# Fitting a minibinder to a MarR-type helix-turn-helix protein

The surface our binder covers is a patchwork of helices and loops on an HTH marR-type domain-containing protein. One stretch offers aromatic and aliphatic side chains beside a glutamate; another is rich in small polar residues. Every structure here is modeled, so read each effect on binding as a prediction rather than a measurement.

Here is the target: MAEQEVPLAEDVATEQDYERFARYRIAENGGDPEAFGLSYNVLHLAYMMITDYEALVHREQGWTMPGFRLMFKLWILGPTQPARLADLSGTTRSAMSNLINTLERAGLVERTRDDQDRRVVFVALTEEGRTAVSGVFPRQNGREARWFEVLDSGERAHMVELIRRVVAARPD

And here is the starting binder, 74 residues long: PTKEELAFEEQFPVFLAAYQKQKQMEADGNDDEDEGQAVINDAKAKMHVVADKYLDGVTDDMVNYAWNRSLAYV

Backbone model:
């Protein structure tokens, strides 16, 4: 009986080696290596992109990725309520408040009250905040385009559709 | 890994526990802003202690940066 070569953990040198080894072991244990492969690669791509964008933002602006993403939402939507920002960002209300406070202290956003109901608060970019976001956006969007250049337009459209479908279904 | 990276790796579990507590509070219908902020402040105090293990001159602003940065991963 020929002995099948079993990869050793110590021989795993690259991320691709790790994925192959992990999928082999999952299959050996009666698991689902395809599900692992999907999960592993989506998370890995997301981490790589977050790290890439943060390096660009951190080096030049002193911002975090969530800080940039909040200001970008305000640039696109205009004045927006904190609760809606939290919902759109998928974050807690308190975490969103802390992020808004950070940007407000930096002079990039401001809170204003609604003329009709002063209990209602809006968050908006300041003039400085708008200038900062619009100045960074070309670098950010250029990196976004660069990441997906390897795919053709049909593949990009299909990938977005598939990802959106999974996000919408999210298991309980 | 740099000292900054090591600090962040150890800070992240502290952030995550507090963030999950906040999510549970919201799921329970508890929207008390002072209580929500207290959870964050407690986590930041712990994250400060963690950062001190790796870095010199840790400020509240550095810890707040680590807290907000962590939101990218949830």

Binder helix 1 lies against the target's loop from Gly90 to Thr92. Helix 2 meets the target helix that follows, at Ser94 and Asn98. Helix 3 reaches from Asn98 and Thr102, past Trp63, Thr64 and Pro66, to Tyr47, Ile50 and Glu54. At each step, we mutate the running best and compare the variant with it.

## Step 1: Glu26 to Arg, Tyr73 to Phe

Binder Glu26, in helix 1, rests on target Thr92 and hydrogen-bonds to the Arg93 backbone. Binder Tyr73, in helix 3, lies against target Tyr47 and Ile50.

The variant ranks far lower, with no reliable placement on the target. A positive charge near target Arg93 may be unwelcome, but we cannot separate that from losing the tyrosine hydroxyl.

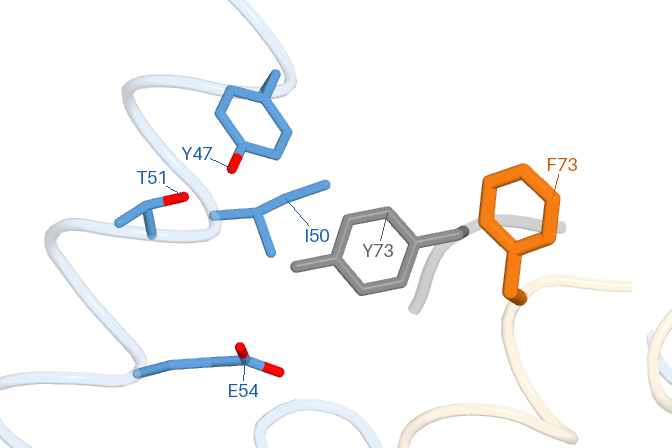
Tyr73 to Phe, overlaid on the earlier pose near target Tyr47, Ile50 and Glu54, with the old side chain gray, the new one orange and the target blue. Dashes in these pictures mark polar contacts in a single prediction; the description keeps to bonds found in a majority of the models.

## Step 2: Gln22 to Leu

In helix 1, binder Gln22 both touches and hydrogen-bonds to target Thr92.

Leucine is predicted to boost binding, and it joins the running best. It gives up the hydrogen bond but nestles against target Thr92 and Ser94, while binder Tyr19 gains a hydrogen bond to target Thr91. Covering these small residues with a nonpolar side chain is probably worth more than the lost bond.

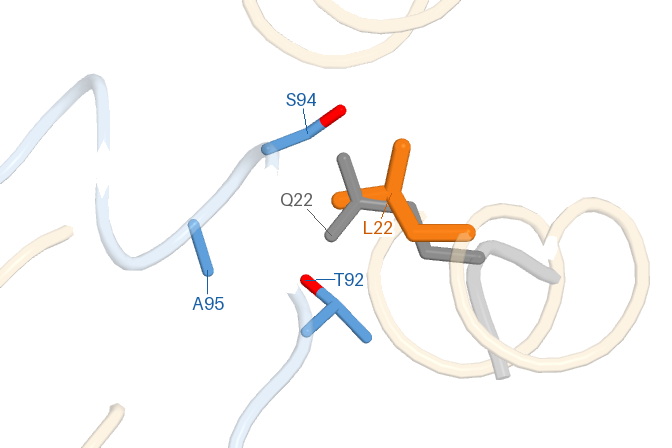
Gln22 to Leu beside target Thr92, Ser94 and Ala95.

## Step 3: Leu22 to Phe, Lys44 to Arg

Binder Leu22 covers target Thr92 and Ser94, and Lys44, in helix 2, donates a hydrogen bond to target Asn98.

This is a much poorer predicted binder, and its pose is uncertain. Both replacements keep the general chemistry but add bulk, so either might crowd the interface.

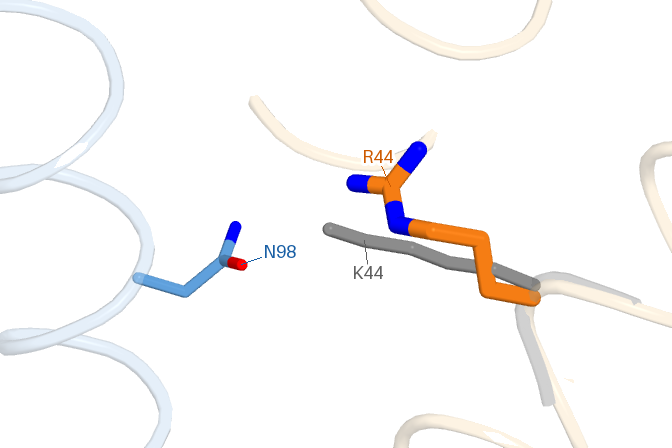
Lys44 to Arg, overlaid on the earlier pose beside target Asn98.

## Step 4: Asn64 to Val, Leu71 to Gln

Both sit in binder helix 3. Asn64 hydrogen-bonds to target Asn98 and Thr102, while Leu71 leans on target Pro66 and Ala95.

The pair is predicted to be strongly deleterious, leaving no dependable pose. Valine's side chain cannot hydrogen-bond, and glutamine brings an amide to a nonpolar patch; either mismatch could be responsible.

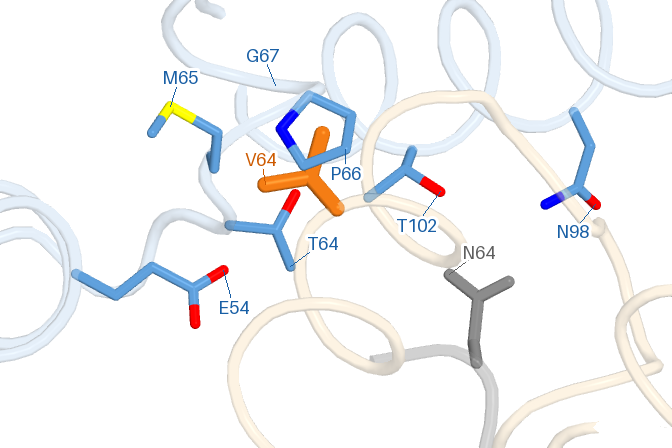
Asn64 to Val, overlaid on the earlier pose near target Thr64, Asn98 and Thr102.

## Step 5: Glu26 to Gln, Lys44 to Glu

Binder Glu26 bonds to the target's Arg93 backbone, and binder Lys44 to target Asn98.

The design ranks far worse and cannot be placed with confidence. We have neutralized one charge and reversed another, possibly weakening both polar contacts. Their separate effects are unknown.

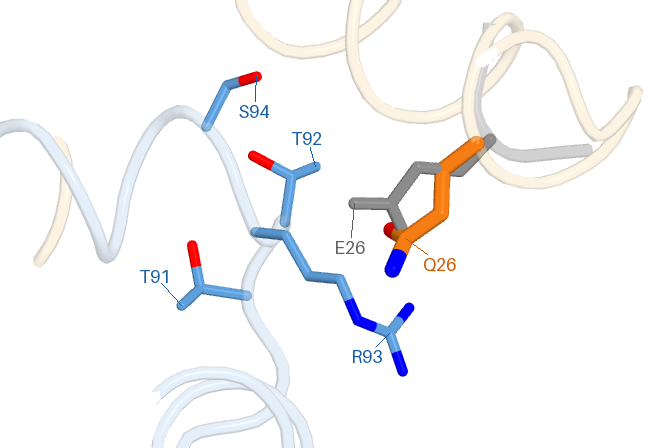
Glu26 to Gln, overlaid on the earlier pose beside target Thr91 through Ser94.

## Step 6: Gln37 to Arg

Binder Gln37, in helix 2, only grazes target Asn98 and Asn101.

The mutation is predicted to be neutral, and we leave it behind. Arginine just brushes target Ser94, and binder Arg69 is no longer close to the like-charged target Arg59. Trading one marginal contact for another apparently matters little.

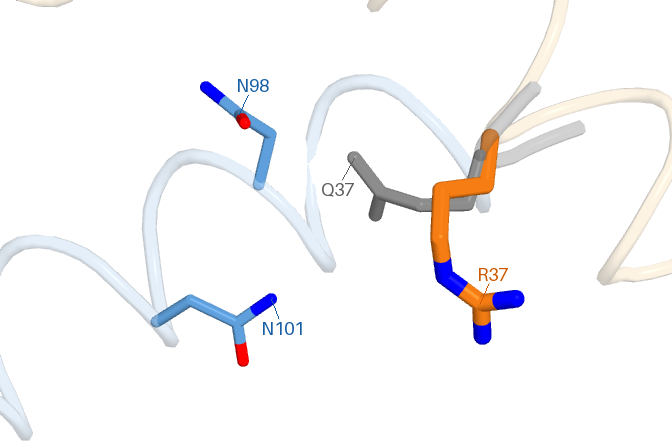
Gln37 to Arg near target Asn98 and Asn101.

## Step 7: His48 to Lys, Arg69 to Ala

Binder His48, in helix 2, has no lasting target contact. Binder Arg69, in helix 3, touches target Thr64 and forms a salt bridge with Glu54, but also lies near target Arg59.

The ranking hardly moves, so the running best stands. Lys48 stays clear of the target, and Ala69 keeps only the Thr64 contact. Perhaps losing the attraction and the repulsion together evens out.

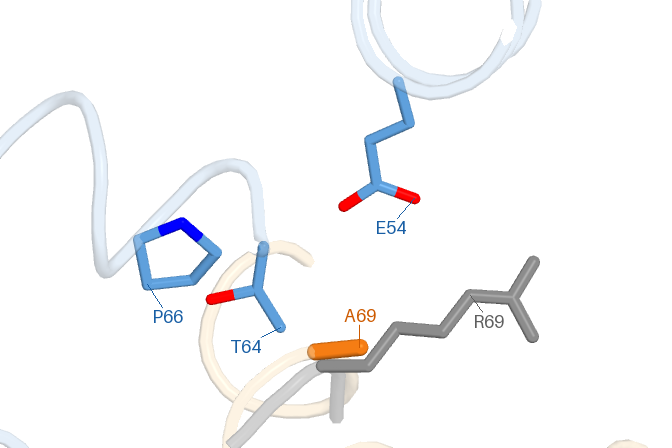
Arg69 to Ala near target Glu54, Thr64 and Pro66.

## Step 8: Lys23 to Ser

Binder Lys23, in helix 1, lies across target Thr92.

Predicted binding is essentially unchanged, and we keep lysine. Serine scarcely reaches Thr92, but binder Tyr19 gains a bond to that residue's backbone, and binder Glu26 settles against target Arg93. The neighbors may compensate for the shorter side chain.

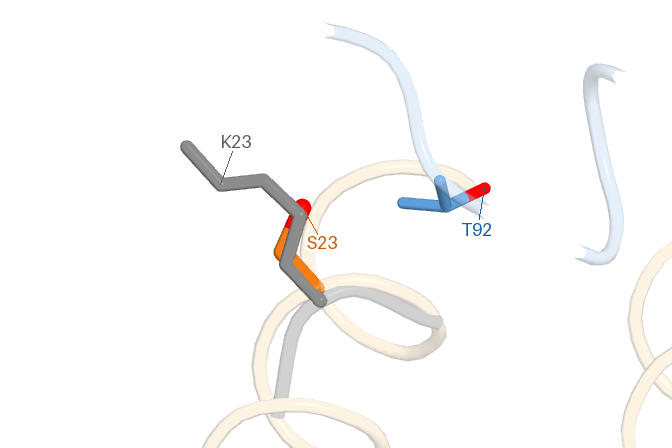
Lys23 to Ser beside target Thr92.

## Step 9: Leu71 to Tyr

We return to binder Leu71, which sits against target Pro66 and Ala95.

Tyrosine is predicted to diminish binding sharply, and no convincing pose emerges. Here a single mutation is responsible. This nonpolar spot probably suits leucine but cannot accommodate a large ring tipped with a hydroxyl.

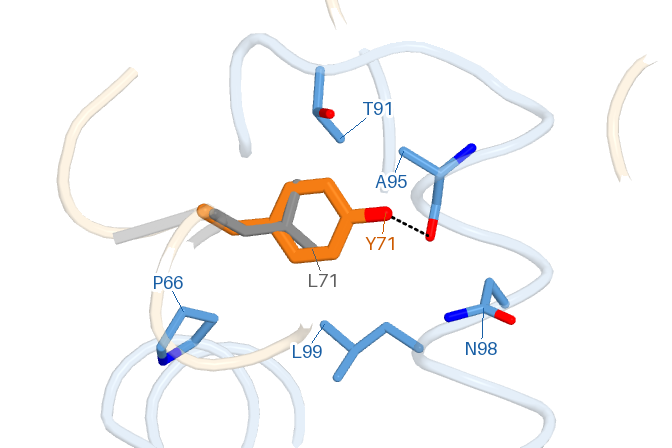
Leu71 to Tyr among target Pro66, Ala95, Asn98 and Leu99.

## Step 10: Gln11 to Met

Binder Gln11, in helix 1, makes no persistent contact with the target.

The variant ranks about level and is set aside. Methionine makes no steady contact either, which probably explains the indifference.

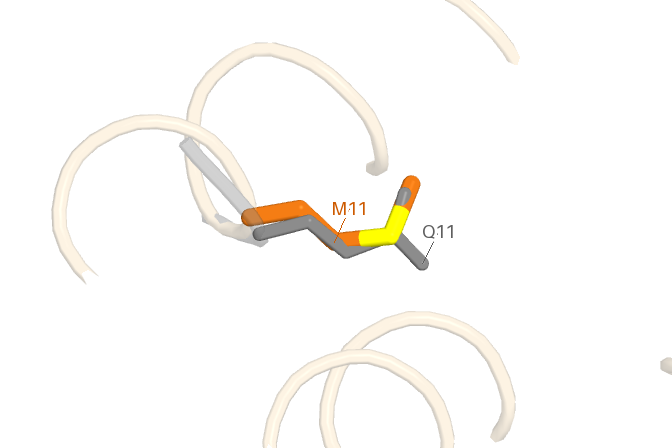
Gln11 to Met, with no target residue close enough to draw.

## Step 11: Tyr65 to Ile, Tyr73 to His

In helix 3, binder Tyr65 covers target Trp63 and Thr64 and hydrogen-bonds to the Trp63 backbone. Binder Tyr73 meets target Tyr47 and Ile50.

We get a far poorer predicted binder, without a trustworthy pose. Isoleucine lacks the ring and hydroxyl, and histidine is smaller and more polar than tyrosine, so either contact patch may suffer.

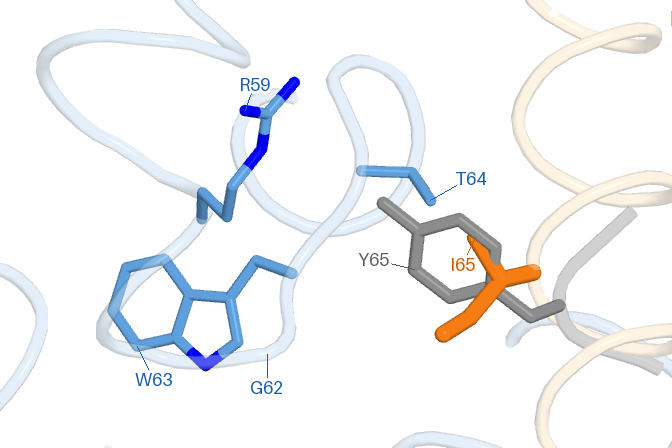
Tyr65 to Ile near target Arg59, Gly62, Trp63 and Thr64.

## Step 12: Phe8 to Arg

Binder Phe8 lies early in helix 1, with no steady hold on the target.

Arginine is predicted to be beneficial, and we carry it forward. It makes no steady contact itself, but binder Gln37 now hydrogen-bonds to target Asn98, and binder Arg69 is no longer near target Arg59. The effect is presumably indirect, and these contacts do not establish its cause.

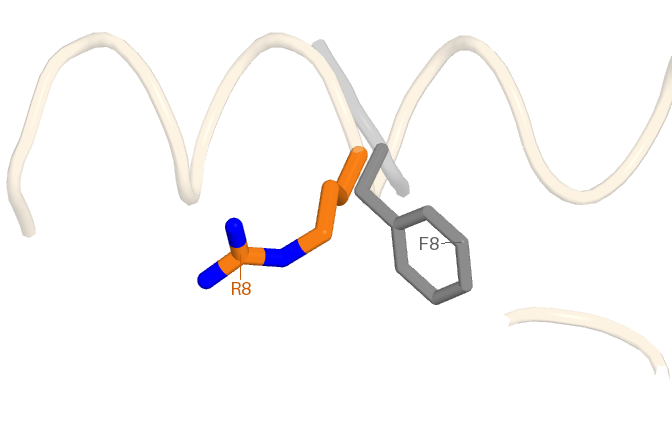
Phe8 to Arg, with no target residue within drawing range.

## Step 13: Glu26 to Asp, Ala72 to Asp

Binder Glu26 contacts target Thr92 and the Arg93 backbone. Binder Ala72, in helix 3, touches target Pro66.

Together they are predicted to be neutral, and neither is kept. Asp26 preserves the backbone bond and lies against target Thr92 and Arg93. Asp72 touches target Ile50 and Pro66 and forms a salt bridge with the target's own Arg69. Binder Leu22 also reaches target Ala95, but binder Tyr65 lets go of target Trp63, and binder Tyr73 of target Ile50. Gains and losses plausibly cancel.

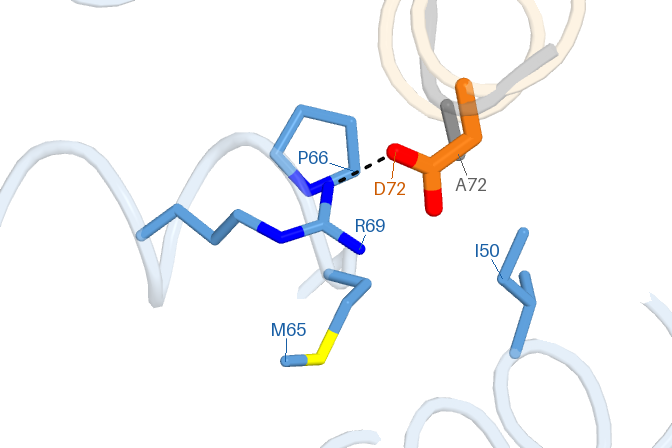
Ala72 to Asp near target Ile50, Pro66 and Arg69.

## Step 14: Gln11 to Met, Gln37 to Arg

Binder Gln11 still has no stable target contact, while binder Gln37 now hydrogen-bonds to target Asn98.

The combination ranks higher, and both mutations enter the running best. Met11 remains off the interface, and Arg37 exchanges the hydrogen bond for a glancing touch on target Ser94, so contacts do not explain the gain. Each was neutral alone, before Arg8 arrived; the pairing or the new background may matter.

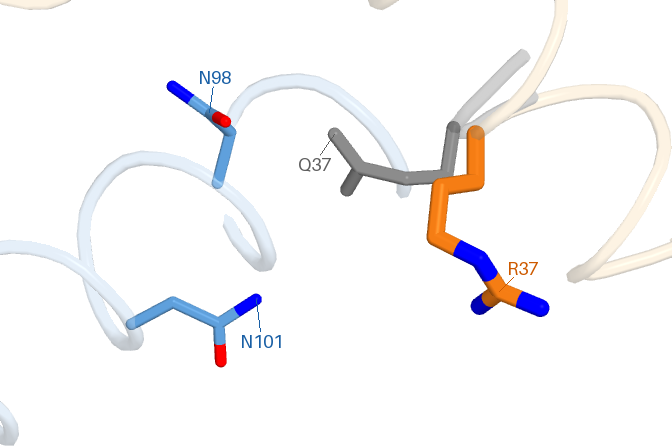
Gln37 to Arg, with target Asn98 and Asn101 alongside.

## Step 15: Ser70 to Asn

Binder Ser70 sits among the contact residues of helix 3 without consistently touching the target.

The design ranks much the same, so serine stays. Asparagine finds no steady partner either, suggesting that this position contributes little directly.

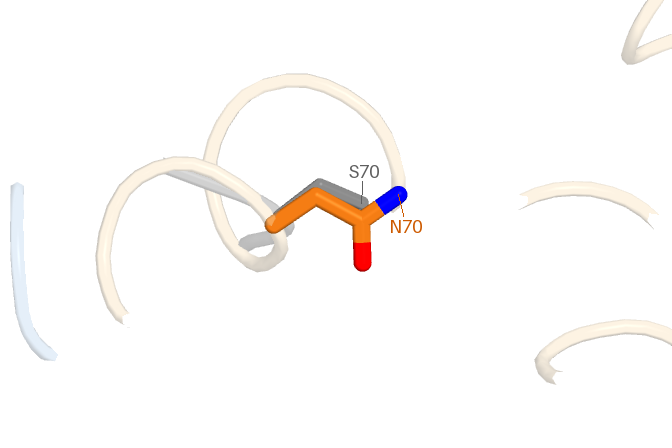
Ser70 to Asn, with no target residue near enough to show.

## Step 16: Tyr65 to Gln, Arg69 to Tyr

Binder Tyr65 engages target Trp63 and Thr64. Binder Arg69 lies against target Thr64 and Glu54, forming a salt bridge with the latter.

These mutations are predicted to diminish binding greatly. Gln65 retains only a hydrogen bond, now to the target's Gly62 backbone, and Tyr69 touches Glu54 without the charge pairing. Since alanine was tolerated at 69, lost packing on the target loop is a likelier cause than the missing salt bridge alone, although neither mutation is isolated.

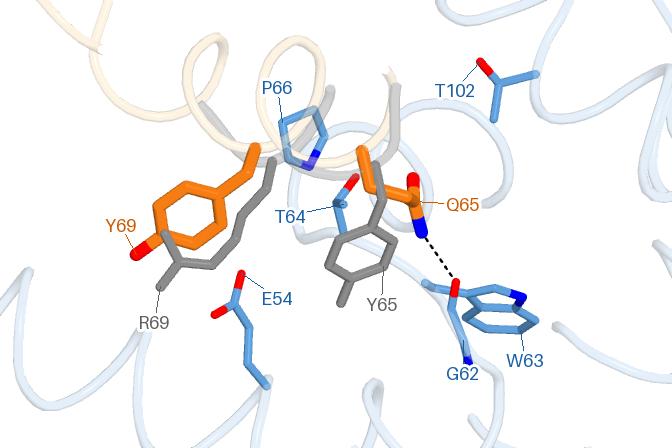
Tyr65 to Gln and Arg69 to Tyr near target Glu54, Gly62, Trp63 and Thr64.

## Step 17: Leu22 to Val, Ile40 to Val

Binder Leu22 covers target Thr92 and Ser94, and Ile40, in helix 2, presses against target Ser94 and Asn98.

The variant ranks far lower. Val22 keeps both partners, but Val40 only skims its own. Binder Glu26 gains contact with target Arg93 and a bond to the Ser94 backbone, evidently not enough to compensate. Shorter side chains probably loosen the packing around Ser94, though we cannot assign the loss to one.

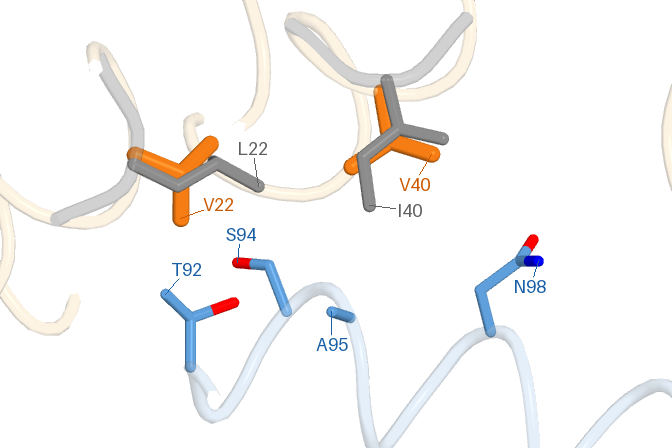
Leu22 to Val and Ile40 to Val beside target Thr92, Ser94, Ala95 and Asn98.

## What this target wants from a binder

The best design overall comes from step 14 and carries Phe8 to Arg, Gln11 to Met, Gln22 to Leu and Gln37 to Arg. It is a far better predicted binder than the start, with a confidently modeled interface.

Its sequence is: PTKEELAREEMFPVFLAAYQKLKQMEADGNDDEDEGRAVINDAKAKMHVVADKYLDGVTDDMVNYAWNRSLAYV

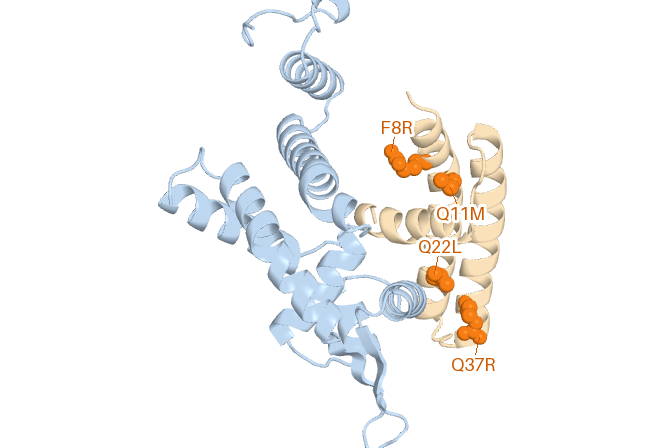
The final complex, with the target pale blue, the binder pale orange and the side chains that differ from the start as orange spheres.

The predictions favor medium-sized aliphatic side chains at binder positions 22, 40 and 71: leucine over target Thr92 and Ser94, isoleucine against Ser94 and Asn98, and leucine on Pro66 and Ala95. The evidence is cleanest at 22 and 71, where single mutations were tried.

Around these, the favored design places hydrogen-bonding groups. Binder Lys44, Asn64 and Asn68 meet target Asn98, and the two asparagines also reach Thr102. Binder Tyr19 bonds to target Thr91, and an acidic residue at binder position 26 meets the target's Arg93 backbone. Binder Tyr65 covers the target's Trp63 loop, and Tyr73 covers target Tyr47 and Ile50. Support for these choices comes from modeled contacts and paired mutations, so their individual worth is less certain.

Binder positions 23, 48, 69, 70 and 72 each tolerate at least one substitution, and the gains involving 8, 11 and 37 yield no simple contact rule. The predictions argue against tyrosine at 71 and, more tentatively, against shrinking 22 and 40 together, removing the acid at 26, or replacing the tyrosines at 65 and 73.